Substitutions in an antibody Fv against a rhodanese domain-containing protein

Target, a rhodanese domain-containing protein: MALGINNSPSIEPEQLEKLIQDGFKLIDVREQDEWNAGHHKSAEHIPMGMITDNMNKFKDSEKYIFVCRSGARSGRVTNFIASQDIESYNLSGGMKELQNFTEKIFNSEGNPGQII

Starting Fv, with heavy chain (HC) and light chain (LC) each numbered sequentially: VH: EVQLVQSGAEVKKPGSSVKVSCKASGYTFDTQPYHWVRQAPGQGLEWIGYILEYLGVTKYAQKFQGRVTLTSDKSTSTAYMELSSLRSEDTAVYYCARGLGRNQAFAVWGQGTTVTVSS VL: DIQMTQSPSSLSASVGDRVTITCRASEHIENYLSWYQQKPGKVPKLLIYNAKSLQEGVPSRFSGSGSGTDFTLTISSLQPEDVATYYCQHGYRSPLTFGQGTRLEIK

Computed backbone of the complex, before any changes:
């Protein structure tokens, strides 16, 4: 399968909450400092550099939404995971855009977070 | 068909470095990592690390951390392994190999590059 | 790191014999286990992946079994060309590791 660098499957931020309720798993691929500053409360953290070491955690029966700061890193991760026949989507606009559509952004101390 | 062709044999002195190349033939965009594995004379197979060009990710076995550098050049479909501060115990055949999907089984192997470290 | 222990280290058998080689992982690795054959002077060749799946082009006398921590490679009827060293390898997470190898010879 040829993967287009700029054409990852995607969803829009306003769809996220419904998709999470429908069982989609949100994976944040940003670095630890970005995650610590502010992340979606339903997200699991797997930095992009750890994705290949955590492949055994991705299940064929699950659906994944990948997010980074702006969508570029997570778009690459989405295409990579999709090439393994795992249903996955990039969150368009990343955490920068998502923060405008949710109140569920918290830092690692459990307080309101910031997207950096 | 994917093939992996490696650079030729090297003879090196202790303390120097070696850089081995691994060229994938044909233009096929893919997301499989290039793994590096070595085998000292009469010994078993030892995993060194991998580079996944598509994501820009590299991983190294702890034993080689700090001495090995894996790089790649997507324009030439070539991966490189550089091992520094060579010792006699680094004498081995060095292979590149490509994994299969999520299980990281090595279906395609380069022909191997013999590196001999002697004074 | 996950350690892979093969047994036996060497084995001598007659043509036609059923041969088994075992591999134990120090941790549960599900089915992320591969088997390789390496003939003298040759590069390793993938035989089995996902613990039990036969690689294309590999004779059907080779089979793999097991899951979790205990795995077996079986040659149902040994042939002269099967003289080689056999390695298991886990692909569960980095670092990937190989078993120490099992040398198989013909009596």
């Amino acid at each position: 399968m040829a993967l287009g660098i700029n054409n990852s499957p995607s969803i829009e931020p306003e769809q996220l909450e419904k998709l999470i309720q429908d069982g989609f798993k949100l994976i944040d691929v940003r670095e630890q400092d970005e995650w610590n500053a502010g992340h979606h409360k339903s997200a699991e953290h797997i930095p992009m550099g750890m994705i290949t070491d955590n492949m055994n955690k991705f299940k064929d029966s699950e659906k994944y939404i990948f997010v980074c700061r702006s969508g570029a890193r997570s778009g690459r991760v989405t295409n990579f995971i999709a090439s393994q026949d795992i249903e996955s989507y990039n969150l368009s606009g990343g955490m920068k855009e998502l923060q405008n559509f949710t109140e569920k952004i918290f830092n690692s101390e459990g307080n309101p977070g910031q997207i950096i | 068909e994917v093939q992996l062709v490696q650079s030729g044999a090297e003879v090196k002195k202790p303390g120097s470095s070696v850089k081995v190349s691994c060229k994938a033939s044909g233009y096929t965009f893919d997301t499989q990592p290039y793994h590096w594995v070595r085998q000292a004379p009469g010994q078993g197979l030892e995993w060194i690390g991998y580079i996944l060009e598509y994501l820009g990710v590299t991983k190294y076995a702890q034993k080689f951390q700090g001495r090995v550098t894996l790089t790649s050049d997507k324009s030439t479909s070539t991966a490189y392994m550089e091992l520094s501060s060579l010792r006699s115990e680094d004498t081995a055949v060095y292979y590149c190999a490509r994994g299969l999907g999520r299980n990281q089984a090595f279906a395609v192997w380069g022909q191997g590059t013999t590196v001999t470290v002697s004074s | 790191d996950i350690q892979m222990t093969q047994s036996p280290s060497s084995l001598s058998a007659s043509v036609g014999d059923r041969v088994t080689i075992t591999c134990r992982a120090s941790e549960h690795i599900e089915n992320y286990l591969s088997w390789y054959q390496q003939k003298p002077g040759k590069v390793p060749k993938l035989l089995i992946y996902n613990a039990k799946s036969l690689q294309e082009g590999v004779p059907s006398r080779f089979s793999g079994s097991g899951s979790g921590t205990d795995f077996t490679l079986t040659i149902s009827s040994l042939q002269p060309e099967d003289v080689a060293t056999y390695y298991c390898q886990h692909g569960y997470r980095s670092p990937l590791t190989f078993g120490q190898g099992t040398r198989l010879e013909i009596k």

All structures and outcomes here are computed predictions, not measurements.

Design 1. Q: Does HC p.Tyr50Thr, in CDR-H2, strengthen or weaken the complex with the target? A: It is predicted to strengthen it greatly. HC Tyr50 hydrogen-bonds to target Thr52, whereas threonine makes no lasting contact. Elsewhere, HC Leu55 gains packing against target Met48 and Ile51, and HC Gln104 bonds to the backbone of target Thr52, although some contacts with target Phe80 and Ser83 disappear. Removing the bulky ring may let neighboring residues settle more snugly. This design becomes the parent.

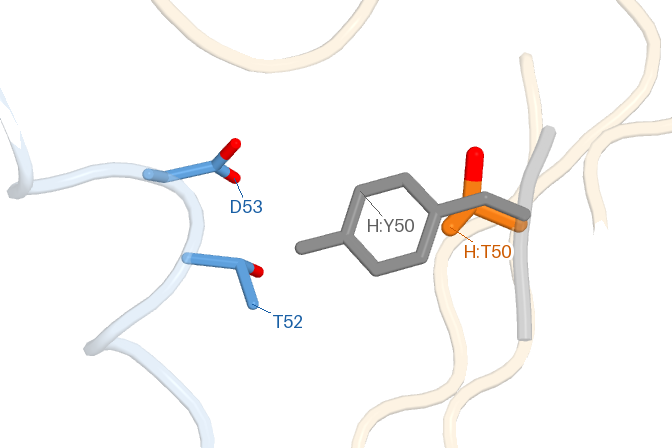
HC p.Tyr50Thr beside target Thr52 and Asp53, with the old side chain gray, the new one orange and target residues blue. Each close-up shows one of several predicted models, with close polar atoms joined by dashes; the text goes by what most predictions agree on, which may be fewer bonds.

Design 2. Q: Is HC p.Leu55Tyr with LC p.Tyr32His an upgrade? A: No, it is a steep predicted downgrade. In the parent, HC Leu55 of CDR-H2 nestles among target Met48, Ile51, Arg76, Val77 and Phe80, while LC Tyr32 of CDR-L1 lies against target Asn56 and bonds to its backbone. The variant cannot be placed reliably, so its contacts are unknown. A larger, hydroxyl-bearing ring may fit leucine's mostly hydrophobic site poorly, but either substitution could be responsible.

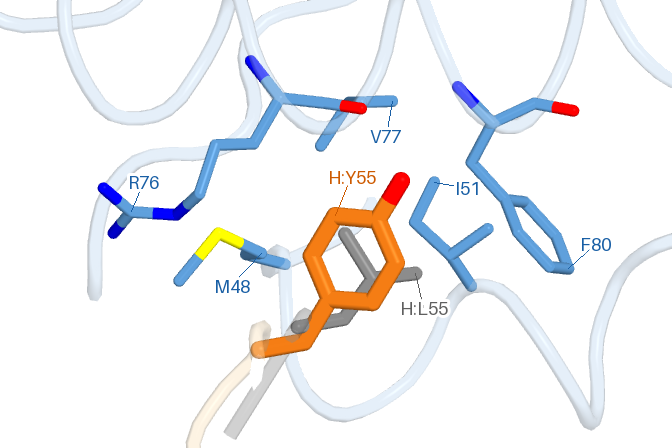
HC p.Leu55Tyr, overlaid on the parent's pose, with target Met48, Ile51, Arg76, Val77 and Phe80.

Design 3. Q: Can HC p.Tyr54Met with LC p.Arg93Trp be regarded as beneficial for engaging the target? A: No, the pair is modelled as highly detrimental. In CDR-H2, methionine rests against target Asn79 and Phe80 but gives up tyrosine's hydrogen bond to Asn79 and its contacts with target Arg76. In CDR-L3, tryptophan keeps arginine's packing against target Asp53 and adds Met50. Hydrogen bonds to target Thr52, Asn56 and Gln84 also vanish, and the gains apparently cannot make up for such losses.

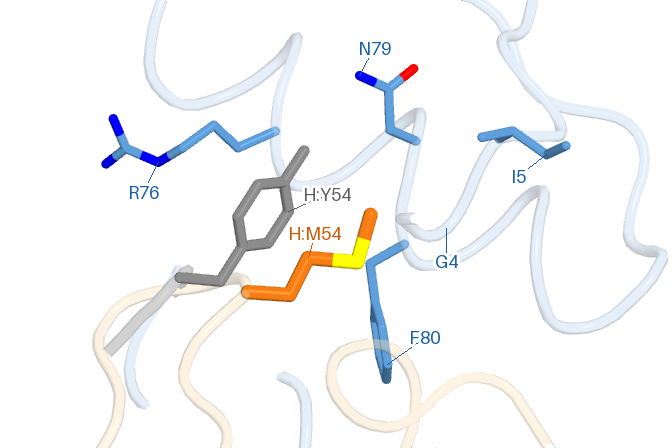
HC p.Tyr54Met with target Arg76, Asn79 and Phe80.

Design 4. Q: In your opinion, do HC p.Tyr54Thr, p.Leu55Phe and p.Arg102Leu push affinity up or down? A: Far down, by prediction. HC Phe55 reaches the same residues as leucine, but HC Thr54 retains only the backbone hydrogen bond to target Arg76. In CDR-H3, HC Leu102 packs against target Met55, Phe58, Phe80 and Gln84, yet cannot replace arginine's salt bridge to target Asp60. The binder shifts, and LC Arg93 and Ser94 let go of target Asp53. Lost polar anchoring is a plausible cause.

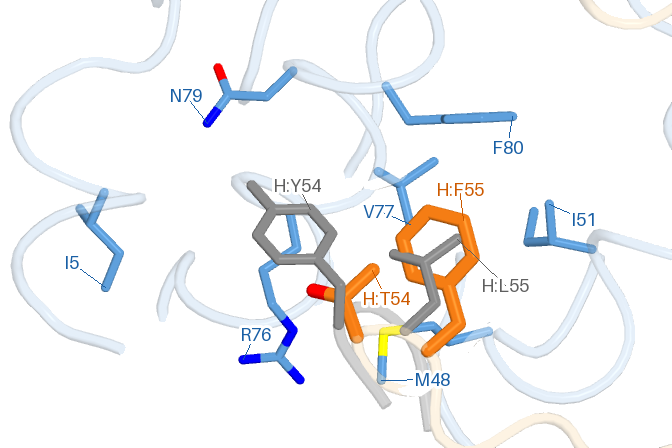
HC p.Leu55Phe and p.Tyr54Thr with target Met48, Ile51, Arg76, Val77, Asn79 and Phe80.

Design 5. Q: Would HC p.Leu55Gly and p.Arg102Val, with LC p.Arg93Trp, disrupt binding? A: Yes, severe disruption is expected. No dependable bound arrangement emerges, so we can reason only from the parent. Glycine has no side chain to fill the site of HC Leu55, and valine has no charge to pair with target Asp60. Replacing LC Arg93, which leans on target Asp53, may contribute too.

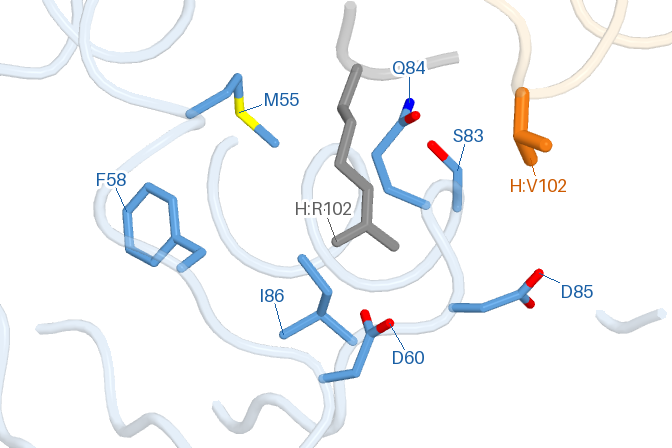
HC p.Arg102Val, overlaid on the parent's pose, with target Met55, Asp60, Gln84 and Ile86.

Design 6. Q: What's the binding verdict on HC p.Tyr54Ile with HC p.Val57Ile? A: Favorable: stronger predicted binding. HC Ile54 loses the hydrogen bond to target Asn79, but keeps both the backbone bond and the packing with target Arg76, and adds Phe80. HC Ile57, one carbon larger than valine, extends its contact from target Gly49 to Thr52. New hydrogen bonds join HC Lys59 to the target Gly49 backbone and LC Glu30 to target Asn56. Branched hydrophobic side chains in CDR-H2 seem to fit these helices well, and both pass into the new parent.

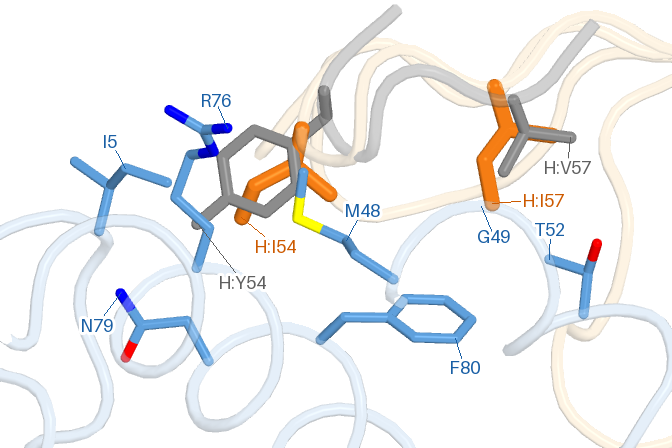
HC p.Tyr54Ile and p.Val57Ile with target Gly49, Thr52, Arg76, Asn79 and Phe80.

Design 7. Q: Do HC p.Ile54Met and p.Leu55Glu strengthen or weaken the complex? A: They weaken the modelled complex sharply. Both parent residues press against target Arg76 and Phe80, but the variant's placement is too uncertain to assign contacts. Glutamate might pair with that arginine in principle, yet burying a charge among target Met48, Ile51 and Val77 is probably costly. Methionine's share cannot be separated.

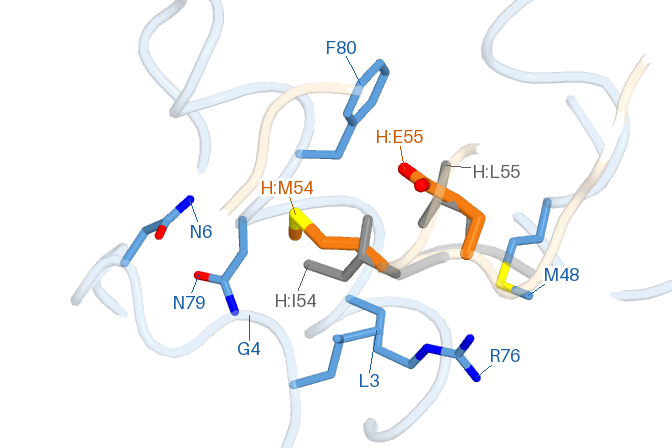
HC p.Leu55Glu and p.Ile54Met with target Met48, Arg76, Asn79 and Phe80.

Design 8. Q: Are HC p.Thr31Val and p.Gly101Asn, with LC p.Ser94His, an upgrade? A: No, a major downgrade is predicted. Both HC positions only graze the target before and after. In CDR-L3, LC Ser94 holds target Asp53 through both backbone and side chain; histidine keeps a side-chain bond and meets target Thr52, but loses the backbone bond. HC Ile54, Lys59 and Gln104 lose contacts too, suggesting that the ring may crowd a spot suited to serine.

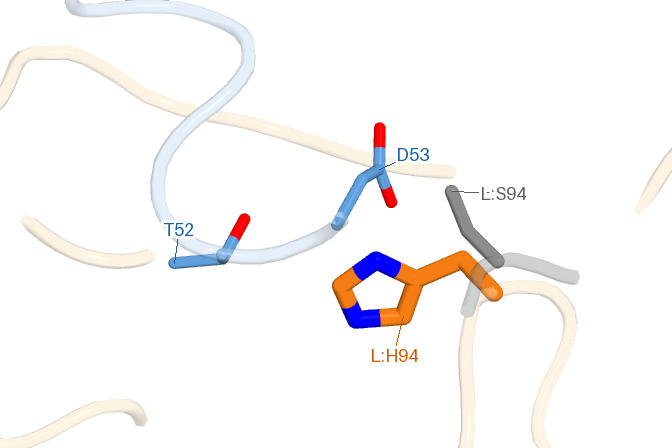
LC p.Ser94His with target Thr52 and Asp53.

Design 9. Q: Can HC p.Thr31Leu, p.Pro33Leu and p.Gly101Asn be regarded as beneficial? A: Yes, they benefit predicted binding. In CDR-H1, Leu31 packs against target Asn79, where threonine only skimmed the surface, and Leu33 brushes target Thr52, where proline had no stable contact. In CDR-H3, Asn101 turns glycine's glancing contact with target Gln84 into packing. These additions seem to outweigh lost contacts between HC Arg102 and target Met55, and between LC Glu30 and target Asn56. No single substitution can be credited, and all three enter the new parent.

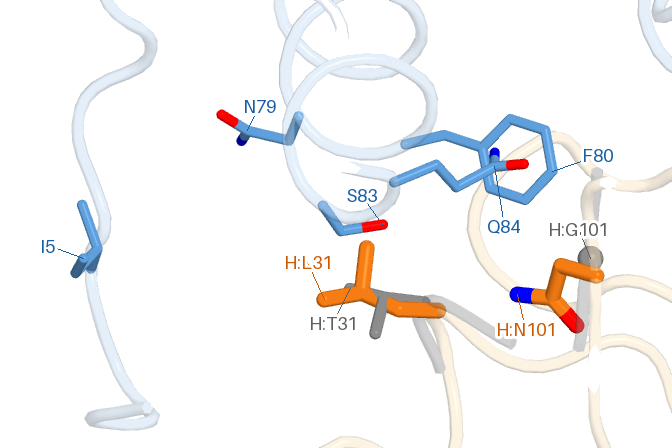
HC p.Thr31Leu and p.Gly101Asn with target Asn79, Phe80, Ser83 and Gln84.

Design 10. Q: Which way would you say HC p.Gly26Phe and p.Asn101Tyr, with LC p.Tyr92Lys, push affinity? A: Computed affinity goes a long way down. HC position 26 stays off the target, and HC Tyr101 still meets target Gln84. LC Tyr92 in CDR-L3, however, lies against target Asn56, which lysine hardly reaches. HC Ile54 also leaves target Phe80, and HC Arg102 loses its backbone bond to target Gln84. Removing one ring, accommodating another, or both may be to blame.

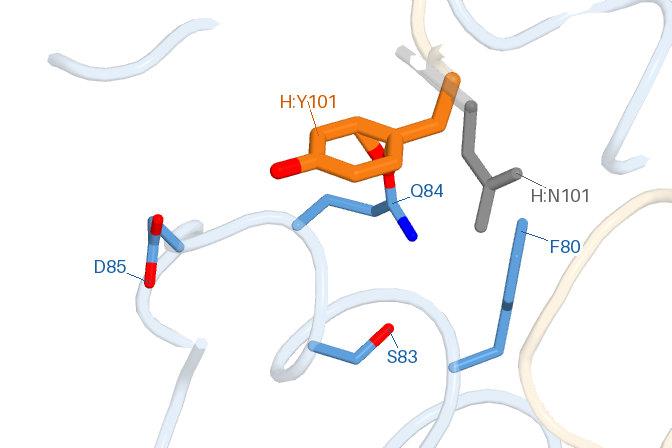
HC p.Asn101Tyr with target Phe80, Ser83, Gln84 and Asp85.

Design 11. Q: Would HC p.Tyr27Lys and p.Asn101Gln, with LC p.Ser94Lys, disrupt binding? A: Yes, predicted binding suffers badly. HC position 27 makes no persistent contact either way, and HC Gln101 loosens the packing against target Gln84. LC Lys94 exchanges serine's hydrogen bonds to target Asp53 for a bond to the target Thr52 backbone. As in design 8, a larger residue here disturbs the hold on the aspartate, a plausible though unisolated cause.

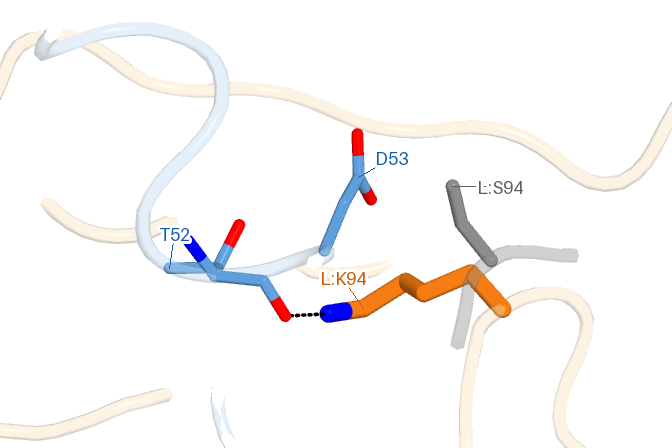
LC p.Ser94Lys with target Thr52 and Asp53.

Design 12. Q: What's the verdict on HC p.Asn101Lys? A: Indifferent: no real change in predicted binding. Lysine trades packing against target Gln84 for a salt bridge to target Asp85, while HC Ile54 slips off target Phe80. Gain and losses may cancel, and the parent stays.

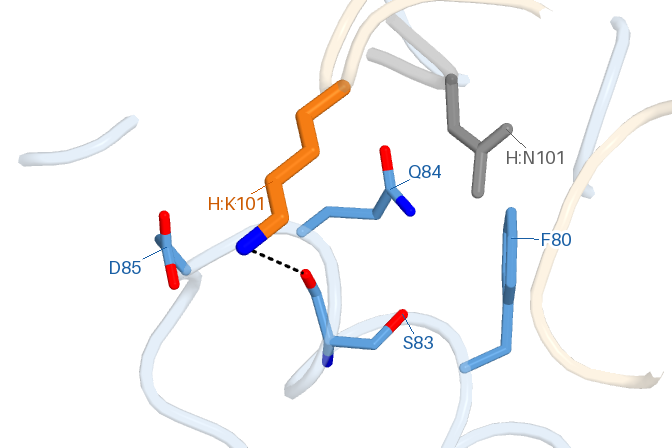
HC p.Asn101Lys with target Phe80, Ser83, Gln84 and Asp85.

Design 13. Q: Do HC p.Asp30Glu, p.Gly56Asp and p.Asn101Lys strengthen or weaken the complex? A: They are predicted to do neither. HC position 30 in CDR-H1 remains out of contact. HC Asp56 in CDR-H2 forms a salt bridge to target Arg76, where glycine offered no contact. HC Lys101 keeps the packing against target Gln84, pairs with Asp85 and bonds to the Ser83 backbone. The cost of stripping water from these charges may offset their new interactions.

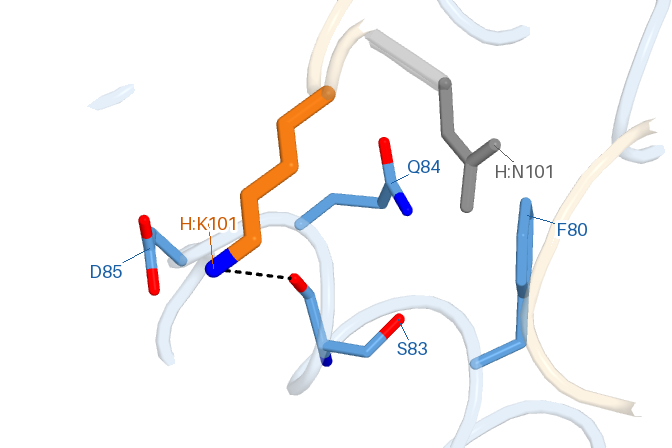
HC p.Asn101Lys beside target Ser83, Gln84 and Asp85.

Design 14. Q: Are HC p.Asp30Glu and p.Gly56Asp an upgrade by themselves? A: No, more of a predicted sidegrade. HC Glu30 again finds no partner, and HC Asp56 again pairs with target Arg76. That salt bridge appears to add little, with or without HC Lys101.

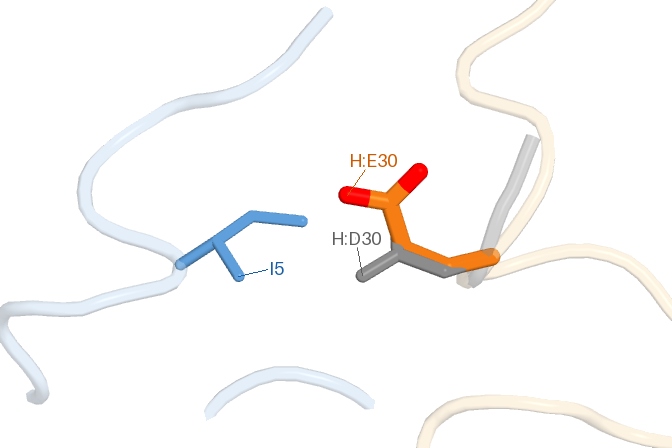
HC p.Asp30Glu with target Ile5.

Design 15. Q: Can HC p.Gly56Asp with LC p.Tyr32Trp be considered beneficial? A: No, the pair is inconsequential for modelled binding. The salt bridge to target Arg76 returns, and tryptophan covers target Met55 as well as tyrosine's partner, Asn56. HC Arg102 meanwhile loses its packing against target Ile86, perhaps balancing the gains.

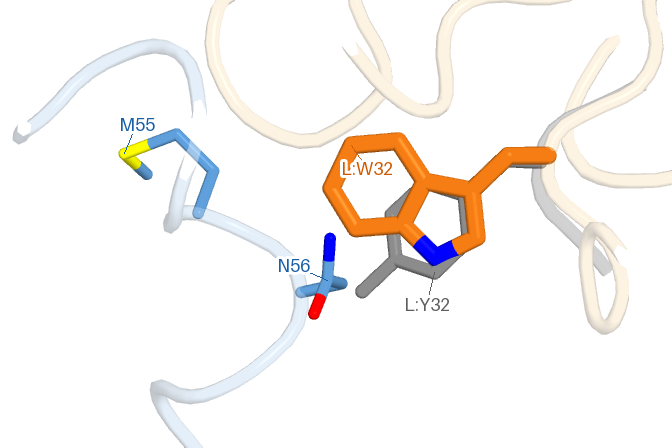
LC p.Tyr32Trp with target Met55 and Asn56.

The best overall is design 9, predicted to bind far better than the start and carrying HC p.Thr31Leu, p.Pro33Leu, p.Tyr50Thr, p.Tyr54Ile, p.Val57Ile and p.Gly101Asn: VH: EVQLVQSGAEVKKPGSSVKVSCKASGYTFDLQLYHWVRQAPGQGLEWIGTILEILGITKYAQKFQGRVTLTSDKSTSTAYMELSSLRSEDTAVYYCARGLNRNQAFAVWGQGTTVTVSS VL: DIQMTQSPSSLSASVGDRVTITCRASEHIENYLSWYQQKPGKVPKLLIYNAKSLQEGVPSRFSGSGSGTDFTLTISSLQPEDVATYYCQHGYRSPLTFGQGTRLEIK

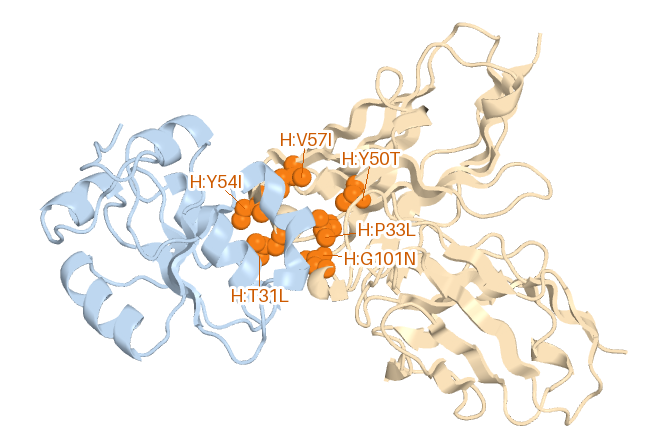
The whole final complex, with the target pale blue, the binder pale orange and side chains that differ from the start as orange spheres.

What does this target want from a binder? The predictions favor aliphatic CDR-H2 side chains against its helices: HC Leu55 in the patch around target Met48, Ile51, Val77 and Phe80, flanked by HC Leu52, Ile54 and Ile57. They prefer threonine to tyrosine at HC position 50, the only gain traced to one substitution, and favor HC Leu31, Leu33 and Asn101 as a group.

Around that core, they favor keeping HC Arg102 for target Asp60, a small hydrogen-bonding LC Ser94 for target Asp53, and aromatic rings at LC positions 32 and 92 for target Asn56. They argue against giving up these features or replacing HC Leu55, though that evidence comes from combined substitutions. Extra salt bridges to target Arg76 or Asp85 bring no clear predicted gain.